The target is an ImmA/IrrE family metallo-endopeptidase from Desulfovibrionaceae. The site combines a helical surface, carrying both hydrophobic and charged side chains, with neighbouring loops.

Target sequence: MHSCTPPQPTEKPKVEIENIALKIRNEFFQSDMPTSKKLAKMIERLNGKVLFLENTTRTESIEAENGKFTIFLPHGTSVVRDNFTIAHELGHYFLHLKDRVTGTCETISCNRGGSDRLEWEANWFAAELLMPKQEFGQKAKELQYNHEDLADYFGVSSAAARVRLKSLNLI

Starting nanobody (VHH) sequence: QVQLVESGGGLVQAGGSLRLSCAASGSLFEFSRTGWYRQAPGKQRELVAAINLLDDIKYADSVKGRFTLSRDNAKNTVYLQMNSLKPEDTAVYYCNVRFTPSYWGQGTQVTVSS

The predicted pose of the binder on its target:
Amino acid sequence: MHSCTPPQPTEKPKVEIENIALKIRNEFFQSDMPTSKKLAKMIERLNGKVLFLENTTRTESIEAENGKFTIFLPHGTSVVRDNFTIAHELGHYFLHLKDRVTGTCETISCNRGGSDRLEWEANWFAAELLMPKQEFGQKAKELQYNHEDLADYFGVSSAAARVRLKSLNLI
Amino acid sequence: QVQLVESGGGLVQAGGSLRLSCAASGSLFEFSRTGWYRQAPGKQRELVAAINLLDDIKYADSVKGRFTLSRDNAKNTVYLQMNSLKPEDTAVYYCNVRFTPSYWGQGTQVTVSS
Repeated sequence: MHSCTPPQPTEKPKVEIENIALKIRNEFFQSDMPTSKKLAKMIERLNGKVLFLENTTRTESIEAENGKFTIFLPHGTSVVRDNFTIAHELGHYFLHLKDRVTGTCETISCNRGGSDRLEWEANWFAAELLMPKQEFGQKAKELQYNHEDLADYFGVSSAAARVRLKSLNLI
Repeated sequence: QVQLVESGGGLVQAGGSLRLSCAASGSLFEFSRTGWYRQAPGKQRELVAAINLLDDIKYADSVKGRFTLSRDNAKNTVYLQMNSLKPEDTAVYYCNVRFTPSYWGQGTQVTVSS
């Protein structure tokens, strides 16, 4: 019988998770390319891949195995929705699956059935990875707080940009 | 490519102290689980101490309270302070940076005489 510790939240403060996400962004994101390409290059460098699952009951998830990972996405979603989903699953990868110092498993999944805290941590990571506080705030002033223009600039949905404006108390 | 340079081993009397250093090349050091393993003659390599990107540290039970792991991300260096050394701590100590692939140092000998 193979026994694994299921993924657990880090329980780190939001600001600490955001600082980690920012450091990772600074390491992996190059300027001068669309967000989807930045994420693709990051995934390649991390020895991961993305699979699109058509006609399946499988939802968005990530599995890590043998030093690799696979992000599973539903087919037929938009590029900007995929960007946020990929960033969210990368949050699970870095925070909940990669480099765990306790227990080891050859295959670890993060999918439906995780705690609310697990998902909050992944969302905090994704928001900072794609829309870092300082750059987003500066750009928001330049674009007169227009969430559609911000969405285009950062490669996210208009709804995600609007939520970010509210969460940062910029509107 | 990551290269690891270990230093600080040697011969010490029981009760003494040593400090091991492992300097890593490359930009991914702080995002990787990093630490020390050891292997005594005729035994399997075992974890001594490791730190992850979240600064969570794990120690082998046999070294808790005596060894302290620390990391300096600006210098890409991990340190193992070994106090109250015992003859049972005699082993080759290996630095490890876990990424894809994992990287290992060449090993440094620690010998604790009674």

The target's helices contribute Ile20, Lys23, Ile24, Glu27, Phe28, Arg45, Leu46, Phe94 and Leu95, and its loops contribute Thr10, Lys12, Asn47 and Lys98 through Val101. Numbering is sequential along each chain, without an antibody scheme, and residues belong to the nanobody unless marked as the target's. All structures and binding outcomes here are computed predictions, and none comes from an experiment.

## Mutant 1: positions 31 and 101

Changing Phe31 to Leu in CDR1 and Pro101 to Glu in CDR3 greatly improves predicted binding over the starting design. Phe31 lies against target Lys23, Ile24 and Glu27, whereas the smaller leucine keeps only Ile24. Position 101 has no stable contact in either form.

Elsewhere, Arg98 gains a salt bridge to target Asp99, Leu54 meets target Leu95 and Glu30 rests on target Lys23, while hydrogen bonds from Arg33 and Thr100 disappear. The loops may settle more favorably, but neither mutation can be credited alone. Both are carried forward.

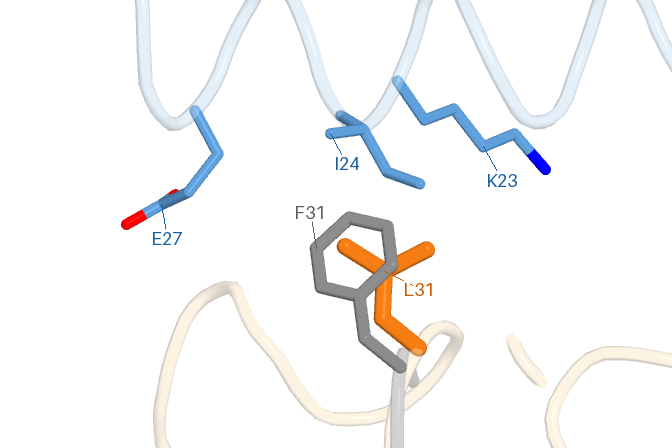
Phe31 to Leu beside target Lys23, Ile24 and Glu27, with the old side chain gray, the new one orange and target residues blue. Throughout, dashed lines are the polar contacts of just the one model drawn; a bond that most other predictions lack is treated as absent in the text.

## Mutant 2: position 99

With Phe99 to Thr in CDR3, predicted binding is reduced, and the mutation is dropped. The phenylalanine contacts target Phe28, Leu46, Phe94 and Lys98 and makes a backbone hydrogen bond to that lysine. Threonine holds none of these contacts, probably because it is too small to cover this largely hydrophobic patch.

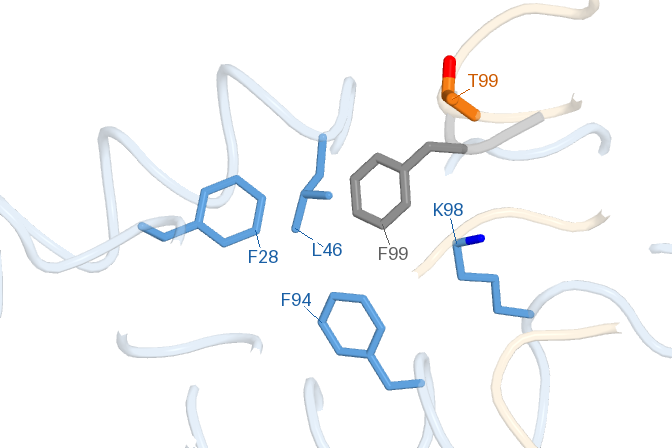
Phe99 to Thr among target Phe28, Leu46, Phe94 and Lys98.

## Mutant 3: positions 28 and 33

Leu28 to Arg with Arg33 to Asn, both in CDR1, comes out far behind in the prediction. Arg28 adds a salt bridge to the existing contact with target Glu27, but brings its positive charge near target Arg45. Asn33 hydrogen bonds to target Asp99, where arginine packed. Charge repulsion and lost contacts at Ser27 and Leu31 may outweigh the new bonds. Mutant 1 remains the best design so far.

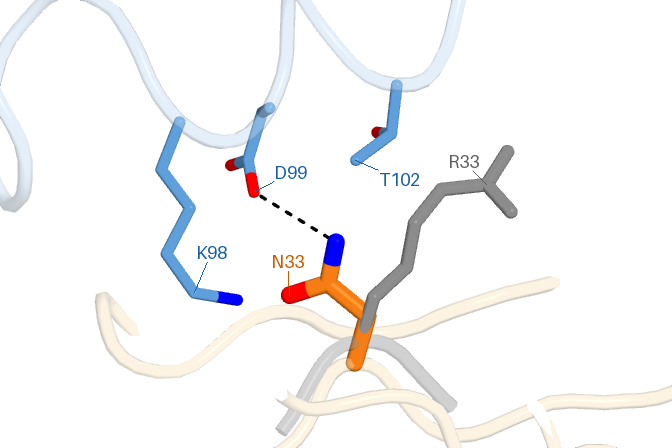
Arg33 to Asn near target Lys98, Asp99 and Thr102.

## Mutant 4: positions 28 and 100

Combining Leu28 to Trp with Thr100 to Ile improves predicted binding, and both mutations are kept. Tryptophan lies against target Glu27, as leucine does. In CDR3, threonine reaches only target Leu46, while isoleucine also meets target Arg45, plausibly along the nonpolar part of its side chain. Phe99 gains target Glu27 and gives up its packing against target Leu46, Phe94 and Lys98.

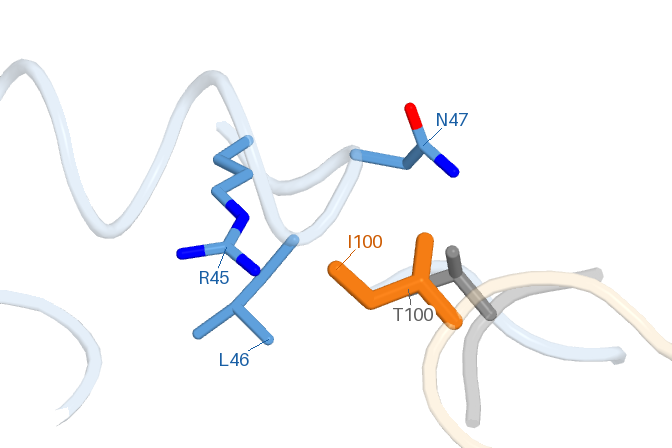
Thr100 to Ile beside target Arg45, Leu46 and Asn47.

## Mutant 5: position 30

Glu30 to Ala in CDR1 leaves predicted binding essentially unchanged. Glutamate rests on target Lys23 and forms a salt bridge with it, whereas alanine only grazes it. The ion pair appears to add little, as is common when water competes for both charges. Mutant 4 stays in place, with Glu30.

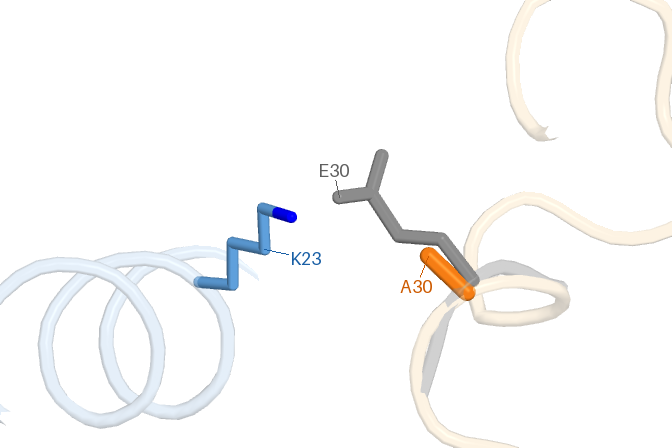
Glu30 to Ala opposite target Lys23.

## Mutant 6: positions 31 and 56

Leu31 to Pro together with Asp56 to Thr greatly reduces predicted binding, and neither is kept. Beforehand, Leu31 contacts target Lys23, Ile24 and Glu27, and Asp56 in CDR2 pairs with target Lys12. The mutant cannot be placed reliably on the target, so its contacts are unknown. Proline may distort CDR1, and threonine lacks the charge for a salt bridge.

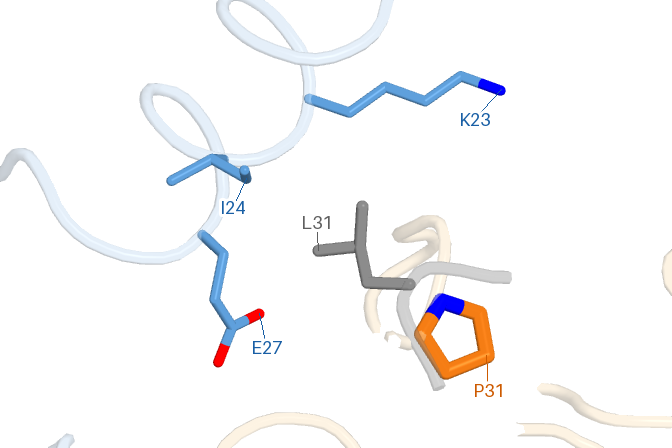
Leu31 to Pro with target Lys23, Ile24 and Glu27.

## Mutant 7: positions 27 and 56

The mutant carrying Ser27 to Asn and Asp56 to Tyr falls behind mutant 4 in the prediction and is set aside. In CDR1, Asn27 loses serine's hydrogen bond to target Glu27. Tyr56 lies against target Lys12 and hydrogen bonds to the backbone of target Thr10, but the salt bridge is gone. The new contacts apparently do not repay the polar interactions lost.

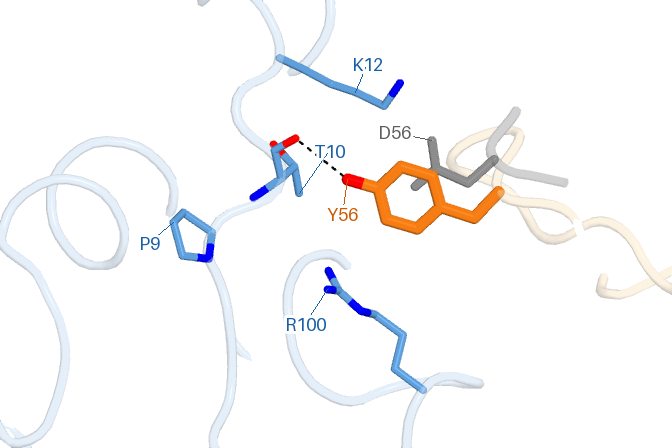
Asp56 to Tyr near target Pro9, Thr10, Lys12 and Arg100.

## Mutant 8: positions 33 and 56

When Arg33 to Asn is paired with Asp56 to Lys, predicted binding is reduced. Asn33 again trades packing on target Asp99 for a hydrogen bond, and Asn52 also engages that residue. However, reversing the charge at position 56 removes the salt bridge to target Lys12, and Phe99 loses its backbone hydrogen bond to target Lys98. Either loss could contribute, and neither mutation is retained.

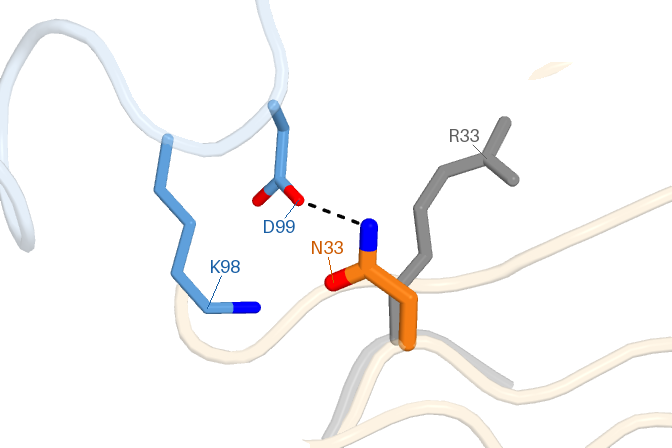
Arg33 to Asn beside target Lys98 and Asp99.

## Mutant 9: position 33

Arg33 to Met comes out ahead in the prediction and gives the new best design so far. Both side chains rest against target Asp99, so a positive charge seems unnecessary here. Asn52 gains a hydrogen bond to the backbone of target Asp99 and Lys58 meets target Val101, although Leu31 leaves target Lys23. The smaller, neutral methionine may let CDR2 settle closer to this target loop.

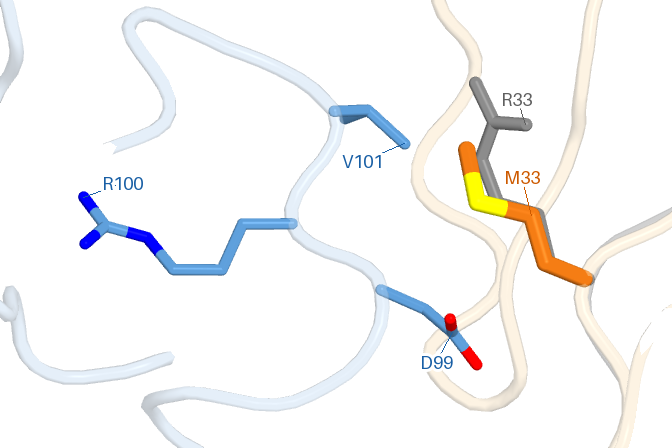
Arg33 to Met beside target Asp99, Arg100 and Val101.

## Mutant 10: positions 53 and 99

Introducing Leu53 to Arg and Phe99 to Tyr sharply reduces predicted binding, so both are discarded. Leu53 in CDR2 sits at the edge of target Ile20, Ile24 and Phe94, and Phe99 contacts target Phe28 and Lys98. No dependable arrangement is obtained for the mutant. Both mutations add polar groups near hydrophobic surface, a possible cause that the contacts cannot confirm.

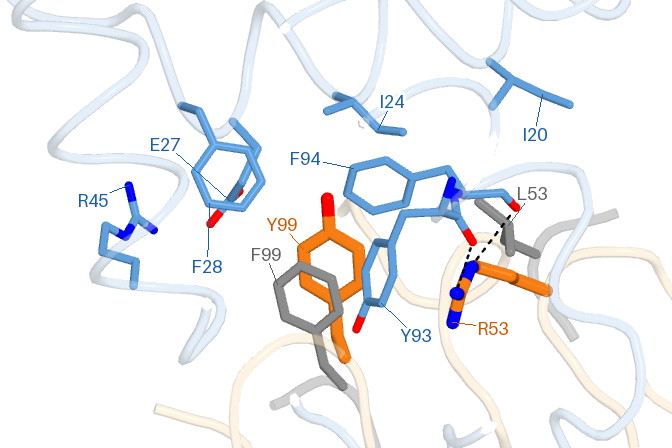
Leu53 to Arg and Phe99 to Tyr with target residues including Ile20, Ile24, Phe28 and Phe94.

## Mutant 11: positions 30 and 52

Glu30 to Tyr plus Asn52 to Met ends far behind mutant 9 in the prediction and is not kept. The mutations replace the partners of target Lys23 and of the target Asp99 backbone, and the resulting complex is too uncertain to interpret. Since alanine is tolerated at position 30, added bulk or the loss of asparagine's hydrogen bond is a likelier cause than the missing charge.

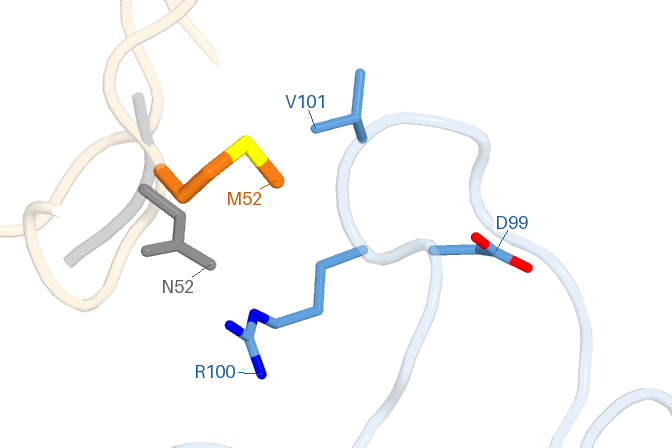
Asn52 to Met with target Asp99, Arg100 and Val101.

## Mutant 12: positions 27 and 57

With Ser27 to Gln and Ile57 to Phe, predicted binding is reduced, leaving mutant 9 in place. Glutamine, like asparagine earlier, fails to keep the hydrogen bond to target Glu27, which may depend on serine's short reach. Position 57 only brushes target Val101 in either form, but neighbouring Asp56 loses its salt bridge to target Lys12.

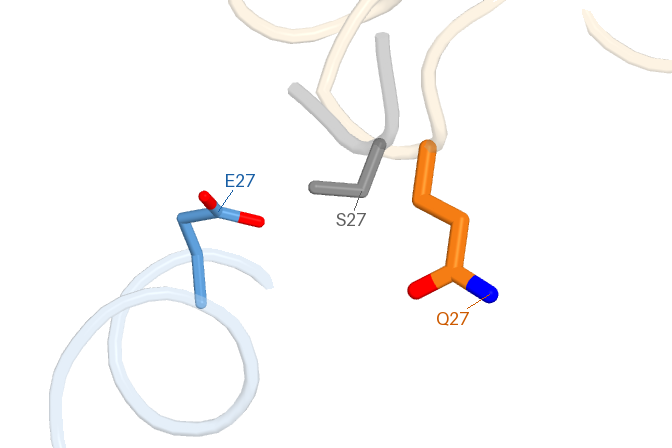
Ser27 to Gln opposite target Glu27.

## Mutant 13: position 33

Met33 to Tyr comes out about level in the prediction, and methionine is retained. Tyrosine preserves the packing against target Asp99, and Leu53 gains contact with target Phe94 without evident benefit. Position 33 appears to accept large neutral side chains of quite different shapes.

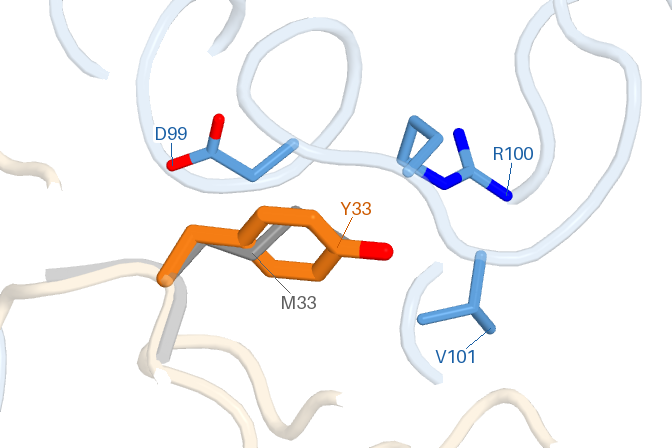
Met33 to Tyr beside target Asp99, Arg100 and Val101.

## Mutant 14: positions 30 and 58

Changing Glu30 to Arg and Lys58 to Arg reduces predicted binding, and neither is carried forward. Arg58 touches target Val101 as lysine does. Arg30 still lies against target Lys23, but replaces the salt bridge with neighbouring positive charges. Reversing this charge may cost more than removing it, although an effect of Arg58 cannot be excluded.

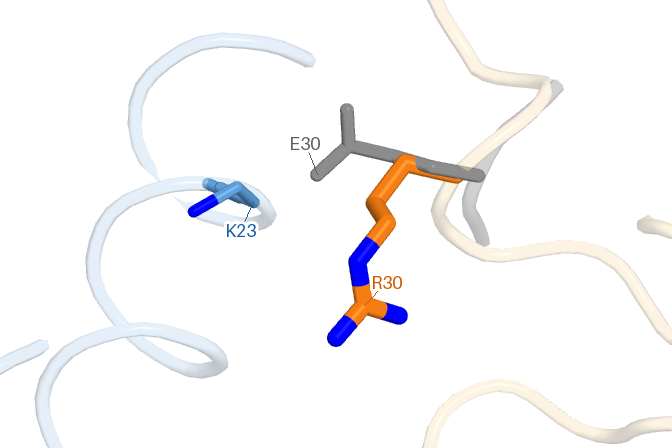
Glu30 to Arg opposite target Lys23.

## Mutant 15: positions 30 and 52

Glu30 to Gln with Asn52 to Tyr trails mutant 9 by a wide margin in the prediction and is dropped. Gln30 keeps contact with target Lys23 without the salt bridge. Tyr52 leans on target Asp99 instead of hydrogen bonding to its backbone, and Met33 loses that residue. Leu54 also loses target Leu95 and its backbone hydrogen bond to target Lys12. Despite new packing by Leu53, the pattern suggests that the large ring displaces CDR2.

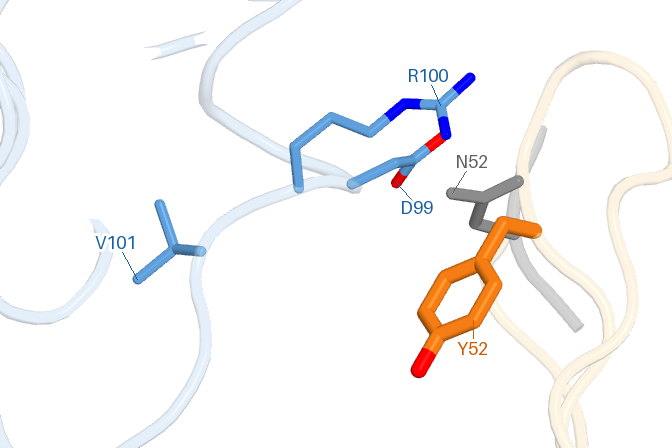
Asn52 to Tyr beside target Asp99, Arg100 and Val101.

## Mutant 16: position 100

Reverting Ile100 to Thr reduces predicted binding, so isoleucine stays. Threonine keeps target Leu46 but loses target Arg45. This single mutation supports the value of the larger nonpolar side chain and suggests that it contributes to the gain in mutant 4. The separate effect of Trp28 remains unknown.

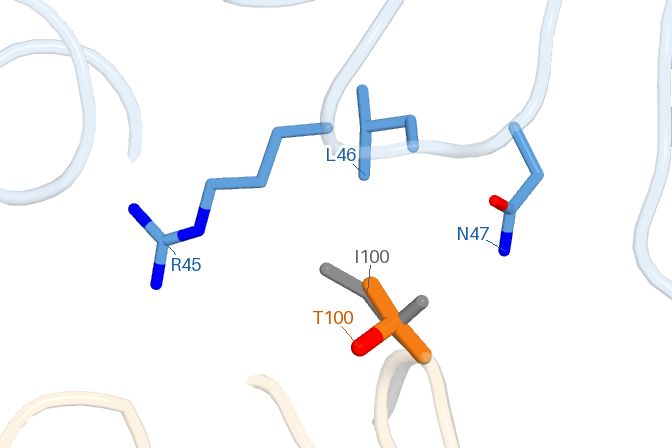
Ile100 to Thr beside target Arg45, Leu46 and Asn47.

## Mutant 17: positions 98 and 100

For Arg98 to Asn combined with Ile100 to Tyr, predicted binding is greatly reduced, and neither is adopted. The short, neutral Asn98 scarcely reaches target Asp99, arginine's salt bridge partner. Tyr100 hydrogen bonds to target Glu27 and Arg45 and packs against target Phe28 and Arg45, but leaves target Leu46. Its added contacts seem a poor exchange for the ion pair and isoleucine's fit.

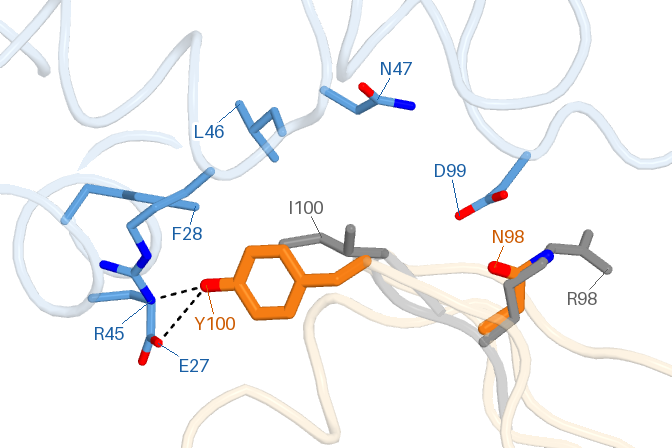
Arg98 to Asn and Ile100 to Tyr with target Glu27, Phe28, Arg45, Leu46, Asn47 and Asp99.

## Mutant 18: positions 54 and 57

Leu54 to Ser with Ile57 to Leu comes out far behind in the prediction and is not kept. Leu54 spans target Thr10 and Leu95 and makes a backbone hydrogen bond to target Lys12, while serine retains only the Thr10 contact. Position 57 loses its marginal contact with target Val101, and the Asp56 salt bridge breaks. Leu54 may therefore help anchor CDR2, although it is not tested alone.

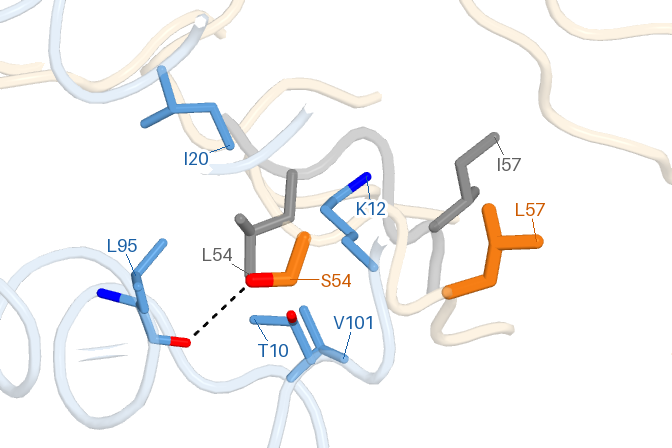
Leu54 to Ser and Ile57 to Leu with target Thr10, Lys12, Ile20, Leu95 and Val101.

## Final design and target preferences

Mutant 9 is the best design overall, with a confidently modelled interface and predicted binding greatly improved over the start. It carries Leu28 to Trp, Phe31 to Leu, Arg33 to Met, Thr100 to Ile and Pro101 to Glu.

Final sequence: QVQLVESGGGLVQAGGSLRLSCAASGSWFELSMTGWYRQAPGKQRELVAAINLLDDIKYADSVKGRFTLSRDNAKNTVYLQMNSLKPEDTAVYYCNVRFIESYWGQGTQVTVSS

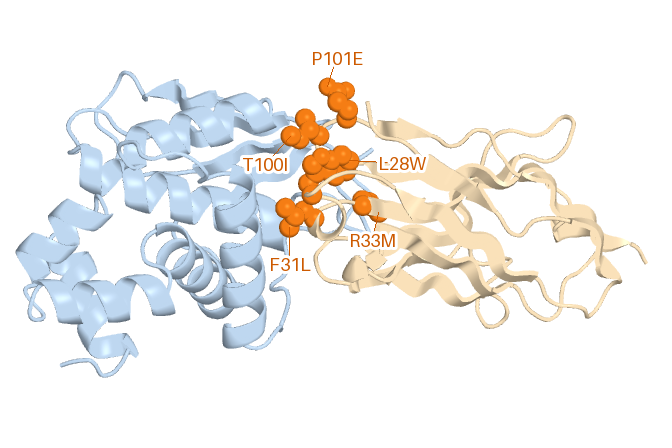
The whole final complex, with the target pale blue, the nanobody pale orange and side chains that differ from the start as orange spheres.

Single mutations give the clearest guidance. The predictions favor phenylalanine at position 99 against target Phe28 and Lys98, isoleucine at 100 against target Arg45 and Leu46, and a large neutral residue, methionine or tyrosine, at 33 against target Asp99.

With the weaker evidence of paired mutations, they favor leucine at 31 on target Ile24 and at 54 on target Leu95. They also favor specific polar partners: Ser27 for target Glu27, Asn52 for the backbone of target Asp99, an acidic residue at 56 for target Lys12, and a basic one at 98 for target Asp99. Tryptophan is accommodated at 28, and the salt bridge at 30 appears dispensable.

The predictions argue against threonine at 99 or 100 and, less directly, against bulky residues at 52, proline at 31, serine at 54 and positive charge at 28, 30, 53 or 56. Across this site, they favor well-fitted nonpolar packing that preserves the salt bridges to target Lys12 and Asp99 over new hydrogen bonds gained at their expense.